The binder covered a surface of small ribosomal subunit protein bS16, from Candidatus Andersenbacteria, that combined basic and aromatic residues on strands, the polar start of a helix, and neighboring loops. The binder was a 125-residue nanobody, numbered sequentially like the target rather than by an antibody scheme. All structures and binding outcomes here were computed, not measured.

Target sequence: MLRIRLQRRGKRGYATYRVVVADGHAPIKGRFIEDIGSYNPHTSTFSVDTEAVKNWMSKGVQPSDTVYNLLITNKIITGEKKALFTPKPKQAEPAPAK

Starting binder: QVQLVESGGGSVQAGGSLRLSCAASGKLLDYIWTGWFRQAPGKEREGVAALNKIDGARYYADSVKGRFTVSLDNAKNTVYLQMNSLKPEDTALYYCAATEEEDIPPLSPSSYDYWGQGTQVTVSA

Modelled complex:
Amino acid sequence: MLRIRLQRRGKRGYATYRVVVADGHAPIKGRFIEDIGSYNPHTSTFSVDTEAVKNWMSKGVQPSDTVYNLLITNKIITGEKKALFTPKPKQAEPAPAK
Amino acid sequence: QVQLVESGGGSVQAGGSLRLSCAASGKLLDYIWTGWFRQAPGKEREGVAALNKIDGARYYADSVKGRFTVSLDNAKNTVYLQMNSLKPEDTALYYCAATEEEDIPPLSPSSYDYWGQGTQVTVSA
Repeated sequence: MLRIRLQRRGKRGYATYRVVVADGHAPIKGRFIEDIGSYNPHTSTFSVDTEAVKNWMSKGVQPSDTVYNLLITNKIITGEKKALFTPKPKQAEPAPAK
Repeated sequence: QVQLVESGGGSVQAGGSLRLSCAASGKLLDYIWTGWFRQAPGKEREGVAALNKIDGARYYADSVKGRFTVSLDNAKNTVYLQMNSLKPEDTALYYCAATEEEDIPPLSPSSYDYWGQGTQVTVSA
């Protein structure tokens, strides 16, 4: 199954990433179908081919949660980020003794 | 290759707080996920909290949501677990872990490659 995900580049102590469309089980140095961008966590620089991202997503290719959140942060797509720290909703826990 | 060393464990009464620290020998930015895990006697190791350093995502086990907070101090190359409102069932050996893998179940121990030796947390009633 194809995914839009990060593949590691750079060296020890300075990891950088390419944004690729690849099989979800491909090795981190393995094959990819298309290289569509880059992410450098040291400079917080994220750059992707927006049209390519949207085209692949329209074909049902899903970004990893990490890439999905980066796409929202950089205003490439709209939506709610996944799994960010959020305040606990005010709901009672089903605790037997408390 | 990273070495992880936990500290900050100890004994505390129920309702108390502790802050665990995980010092790393290598840059934590080389590792996408950092997580906290725990193992009580006779139980399997379980995920407690995890932090994705790229997108800031944070995952928590249901049993600790609202009580525990994971955070990162890049300048000190240290991950923290702030534990508030502690309960006796939080008693366990707590481990820090890290991985370079991006697309993982964040609270699964099998997803993590590098582990510390653990620090004991004991909560009395």

The starting binder served as the first working design. Substitutions were always made in the binder.

## Design 1: CDR2

Asn52 to Phe, Ile54 to Val and Tyr59 to Phe greatly decreased predicted affinity. Asn52 and Tyr59 had hydrogen-bonded to target Thr66 and Asp65, which phenylalanine cannot do, while Ile54 had nestled against target Tyr17, Tyr39, Thr66 and Leu70. The variant had no reliable binding mode, leaving the cause uncertain.

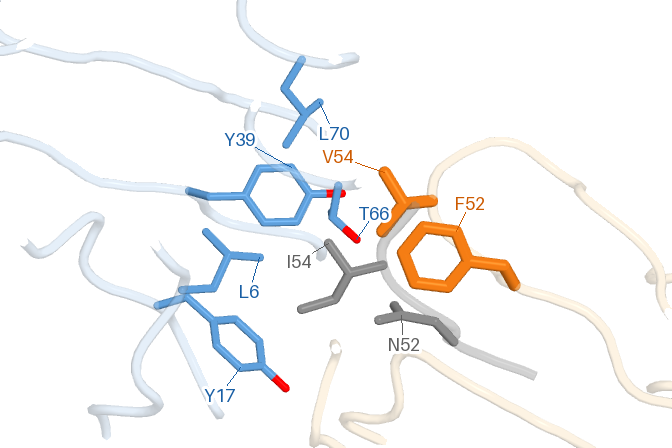
Ile54 to Val and Asn52 to Phe near target Tyr17, Tyr39 and Thr66, with old side chains gray, new ones orange and target residues blue. Here and below, any dashes link polar atoms that lie close in one sampled model; a bond that most other predictions lack is treated as absent in the text.

## Design 2: positions 54 and 55

With Ile54 to Val and Asp55 to Arg, the working design was expected to remain much the better binder. Asp55 had hydrogen-bonded to target Asn69. Arginine reversed its charge and valine shortened its neighbor, and either may explain why no dependable complex emerged.

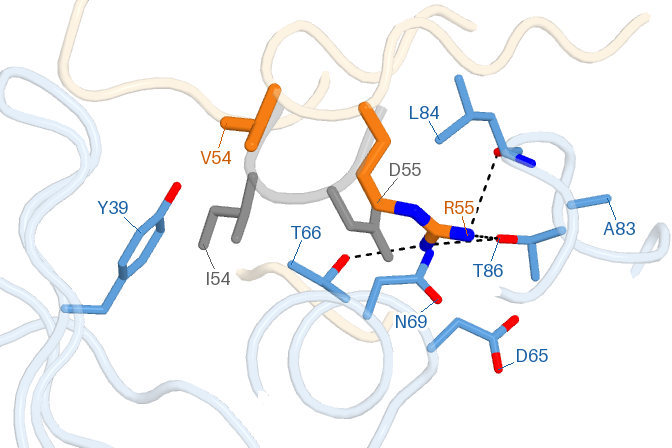
Asp55 to Arg and Ile54 to Val near target Tyr39, Thr66 and Asn69.

## Design 3: all three CDRs

Ile32 to Val, Ile54 to Tyr and Glu102 to Tyr were judged strongly unfavorable for predicted binding. Both isoleucines had touched target Tyr17, and Glu102 had hydrogen-bonded to target Ser64 and Thr66. Two added rings may have crowded these sites, though the variant could not be placed with confidence.

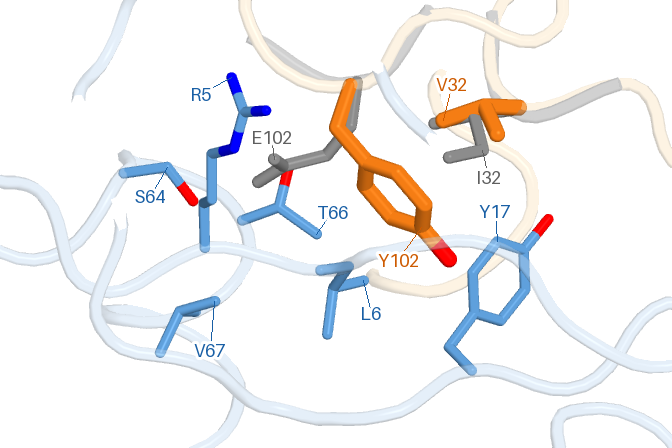
Glu102 to Tyr and Ile32 to Val, overlaid on the earlier pose near target Tyr17, Ser64 and Thr66.

## Design 4: three acidic residues

Asp30 to Tyr, Glu100 to Tyr and Glu102 to Asn made a far poorer predicted binder, with no settled pose. Asp30 and Glu100 had both formed salt bridges with target Arg8. Removing three negative charges plausibly suited this basic surface badly.

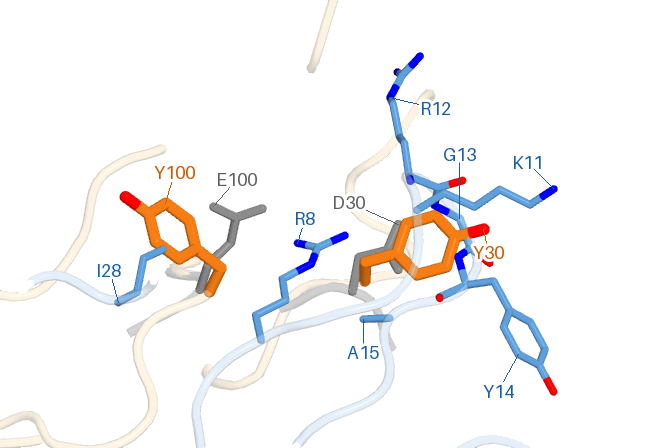
Asp30 to Tyr and Glu100 to Tyr, overlaid on the earlier pose near target Arg8 and Gly13.

## Design 5: CDR1

The computed consequence of Asp30 to Tyr and Ile32 to Lys was a large loss of binding. Asp30 had also hydrogen-bonded to the backbone of target Gly13, Tyr14 and Ala15, an arrangement suited to a compact carboxylate. Lysine put a charge where isoleucine had met target Tyr17. No credible pose distinguished these possible causes.

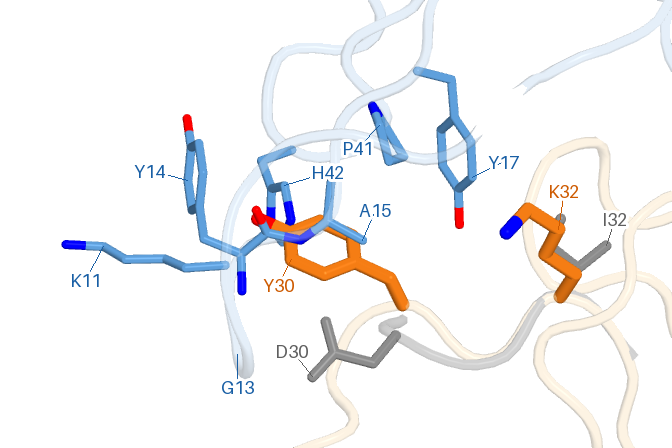
Asp30 to Tyr and Ile32 to Lys, overlaid on the earlier pose near target Gly13, Ala15 and Tyr17.

## Design 6: positions 59 and 102

All told, the variant with Tyr59 to Phe and Glu102 to Val was predicted to bind more weakly, though less drastically than the preceding variants. Neither new side chain could supply the former hydrogen bonds to target Ser64, Asp65 and Thr66. Its placement remained uncertain.

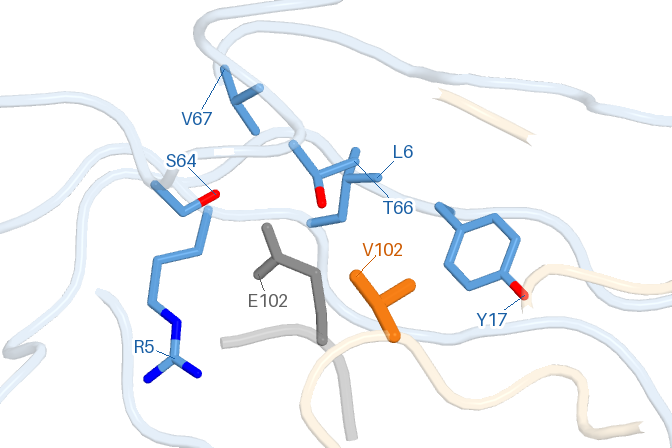
Glu102 to Val near target Leu6, Ser64 and Thr66.

## Design 7: CDR2 and CDR3

Asp55 to Tyr, Glu102 to Gln and Asp103 to Tyr sharply lowered predicted affinity. Asp103 had paired with target Arg3. Glutamine could still form hydrogen bonds, but three acids were gone, which may explain the lack of a convincing complex.

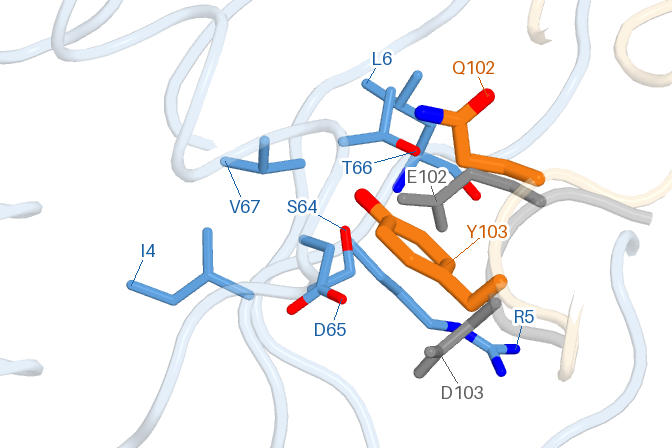
Glu102 to Gln and Asp103 to Tyr, overlaid on the earlier pose near target Arg5, Ser64 and Thr66.

## Design 8: positions 55 and 58

Asp55 to Lys and Arg58 to Leu left the working design far ahead in predicted binding. Arg58 had lain against target Phe85 and bonded to target Ala83 through its backbone, as leucine also could. Suspicion therefore fell on the charge reversal beside target Asn69, although no trustworthy pose supported this.

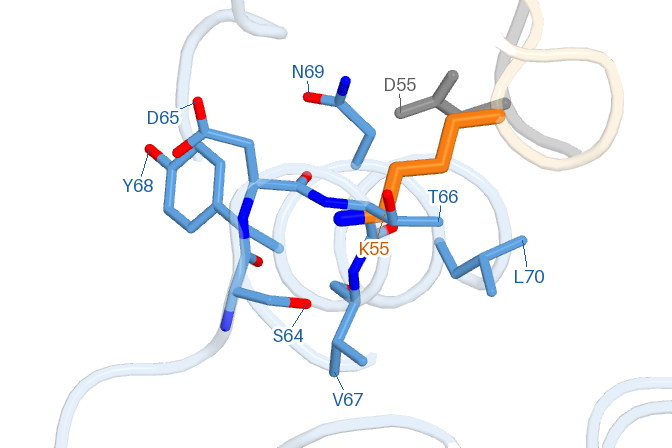
Asp55 to Lys, overlaid on the earlier pose near target Thr66 and Asn69.

## Design 9: CDR1 and CDR2

The prediction for Leu29 to Arg, Asn52 to Phe and Arg58 to Gln was highly unfavorable, with no firm binding mode. Leu29 had rested on target His42. Arginine brought positive charge toward a basic target, while phenylalanine again removed the means of bonding to target Thr66.

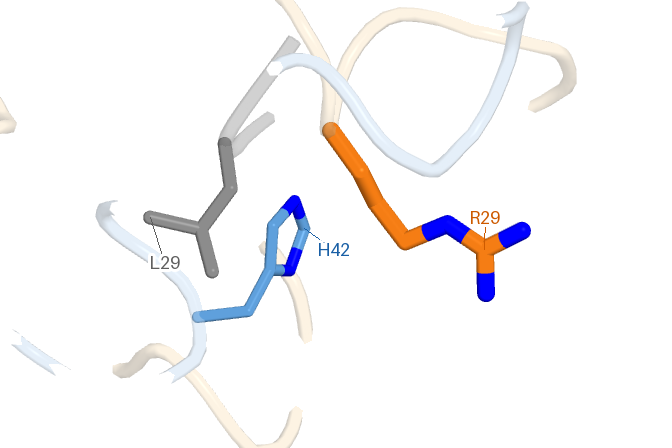
Leu29 to Arg, overlaid on the earlier pose beside target His42.

## Design 10: positions 57, 58 and 102

Ala57 to Ile, Arg58 to Trp and Glu102 to Asn gave a much poorer modelled binder, whose position was unresolved. The first two added bulk against the target loop bearing Ala83 and Phe85. Asparagine, shorter than glutamate, may not have reached target Ser64 and Thr66.

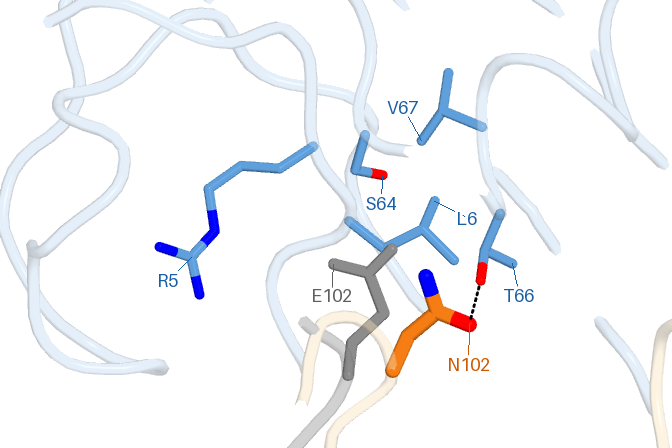
Glu102 to Asn near target Leu6, Ser64 and Thr66.

## Design 11: positions 29 and 54

Leu29 to Asn and Ile54 to Leu brought a predicted gain in binding. Leu54 kept contact with target Tyr17, Tyr39 and Thr66, exchanged Leu70 for Pro41, and added a backbone hydrogen bond to Tyr39. Asn29 only grazed target Gly13 and His42, while binder Lys27 newly met target Arg12. Leucine's different branching may have fitted better, but its effect was not isolated. This became the working design.

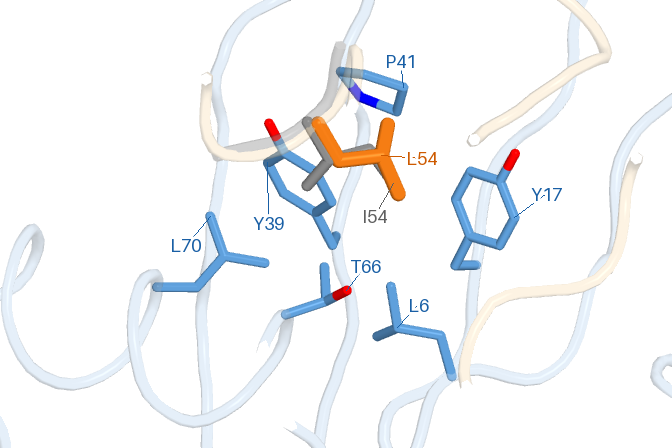
Ile54 to Leu among target Tyr17, Tyr39, Pro41 and Thr66.

## Design 12: positions 56, 100 and 102

The variant with Gly56 to Asp, Glu100 to Asp and Glu102 to His was predicted to bind more strongly. In the working design, Glu100 merely brushed target Ile28, whereas Asp100 restored the salt bridge to target Arg8. His102 lost the hydrogen bond to target Thr66, kept those to Ser64 and the Leu6 backbone, and added packing against Arg5. Asp56 scarcely reached the target. All three were carried forward, their individual contributions unknown.

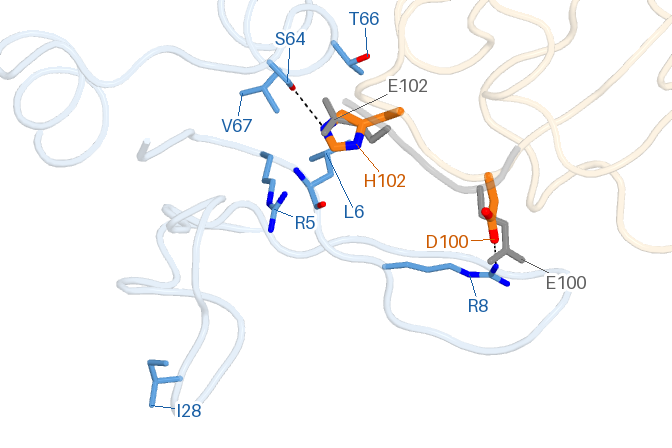
Glu102 to His and Glu100 to Asp near target Arg5, Leu6, Arg8 and Ser64.

## Design 13: positions 54, 55 and 102

Leu54 to Glu, Asp55 to Gly and His102 to Ile greatly reduced predicted affinity, leaving no reliable pose. Glutamate put a charge into the target's tyrosine-lined patch, and the other substitutions removed side chains that had hydrogen-bonded to target Asn69 and Ser64.

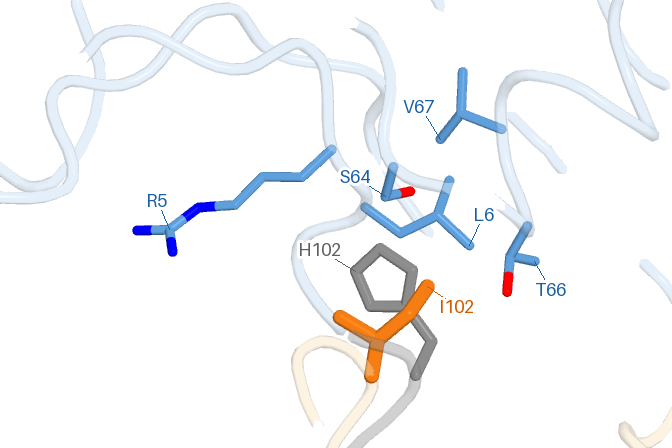
His102 to Ile, overlaid on the earlier pose near target Arg5, Leu6 and Ser64.

## Design 14: positions 30, 54 and 55

Against Asp30 to Leu, Leu54 to Ile and Asp55 to Gln, the working design was expected to bind far better. The starting binder had accommodated Ile54, so losing the aspartates that engaged target Arg8 and Asn69 seemed the likelier cause. No dependable complex was available to check this.

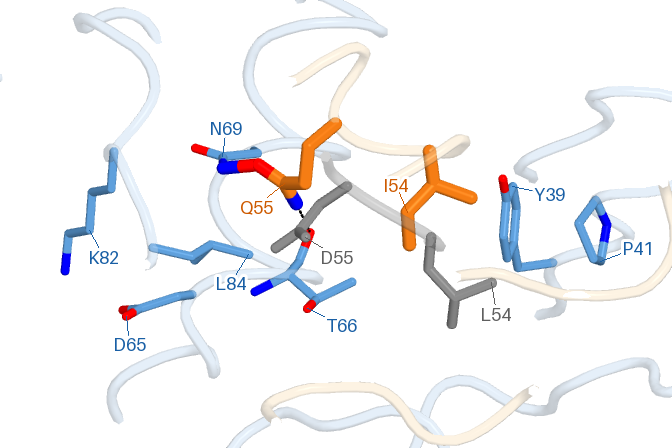
Leu54 to Ile and Asp55 to Gln near target Tyr39, Pro41 and Asn69.

## Design 15: positions 27, 34 and 110

Lys27 to Thr, Thr34 to Val and Ser110 to Gly were favorable for predicted binding. Thr27 kept contact with target Gly13 but left Arg12, possibly easing repulsion between positive charges. Positions 34 and 110 had no persistent target contact before or after. Binder Asn29 settled against target His42, while Tyr59 lost its hydrogen bond to target Asp65. The contacts did not fully explain the gain. This became the working design.

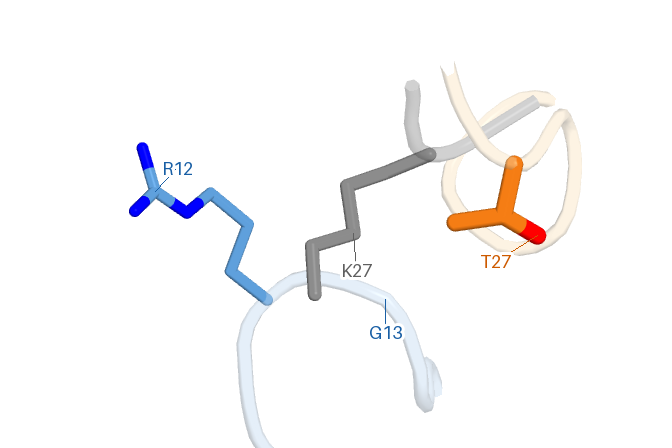
Lys27 to Thr beside target Arg12 and Gly13.

## Design 16: positions 52 and 57

Asn52 to His and Ala57 to Asn made a far poorer predicted binder, with no assured pose. Both side chains grew, perhaps disturbing the hydrogen bond from position 52 to target Thr66 or the close approach of position 57 to target Ala83.

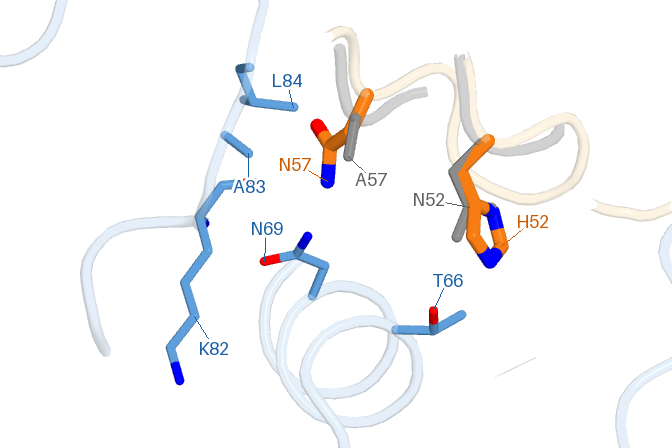
Ala57 to Asn and Asn52 to His, overlaid on the earlier pose near target Thr66 and Ala83.

## The resulting binder

Design 15 was the best overall, with a confidently modelled interface and far better predicted binding than the start. It carried Thr27, Asn29, Val34, Leu54, Asp56, Asp100, His102 and Gly110.

Final binder: QVQLVESGGGSVQAGGSLRLSCAASGTLNDYIWVGWFRQAPGKEREGVAALNKLDDARYYADSVKGRFTVSLDNAKNTVYLQMNSLKPEDTALYYCAATDEHDIPPLSPGSYDYWGQGTQVTVSA

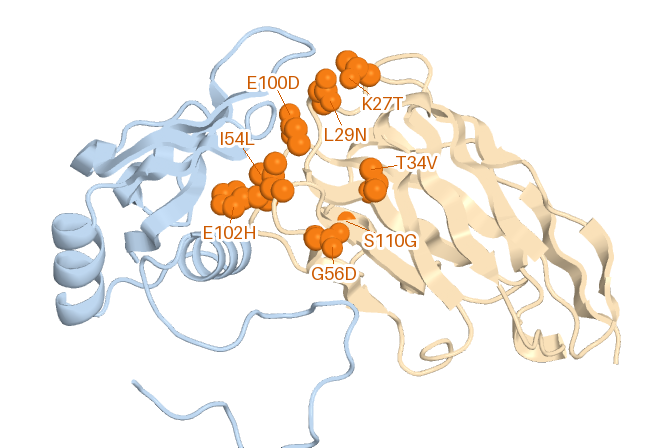
The final complex, with the target pale blue, the binder pale orange and substituted side chains as orange spheres.

The predictions favored acids facing the target's arginines: binder Asp30 with Arg8, Glu101 with Arg5, and Asp103 with Arg3. The Asp100 salt bridge did not persist in the final model. They also favored aliphatic side chains, Ile32 and Leu54, against the target's tyrosines. Small polar Asn52 and Asp55 suited the target helix at Thr66 and Asn69, while His102 combined packing with hydrogen bonds at target Leu6 and Ser64. Binder Ala57 and the Arg58 backbone held target Ala83.

The predictions disfavored replacing Asp30 or Asp55, enlarging positions 52 or 57, putting charge at 32 or 54, and using aliphatic residues, amides or tyrosine at 102. Because every design combined substitutions, these preferences remain inferences rather than demonstrated single-residue effects.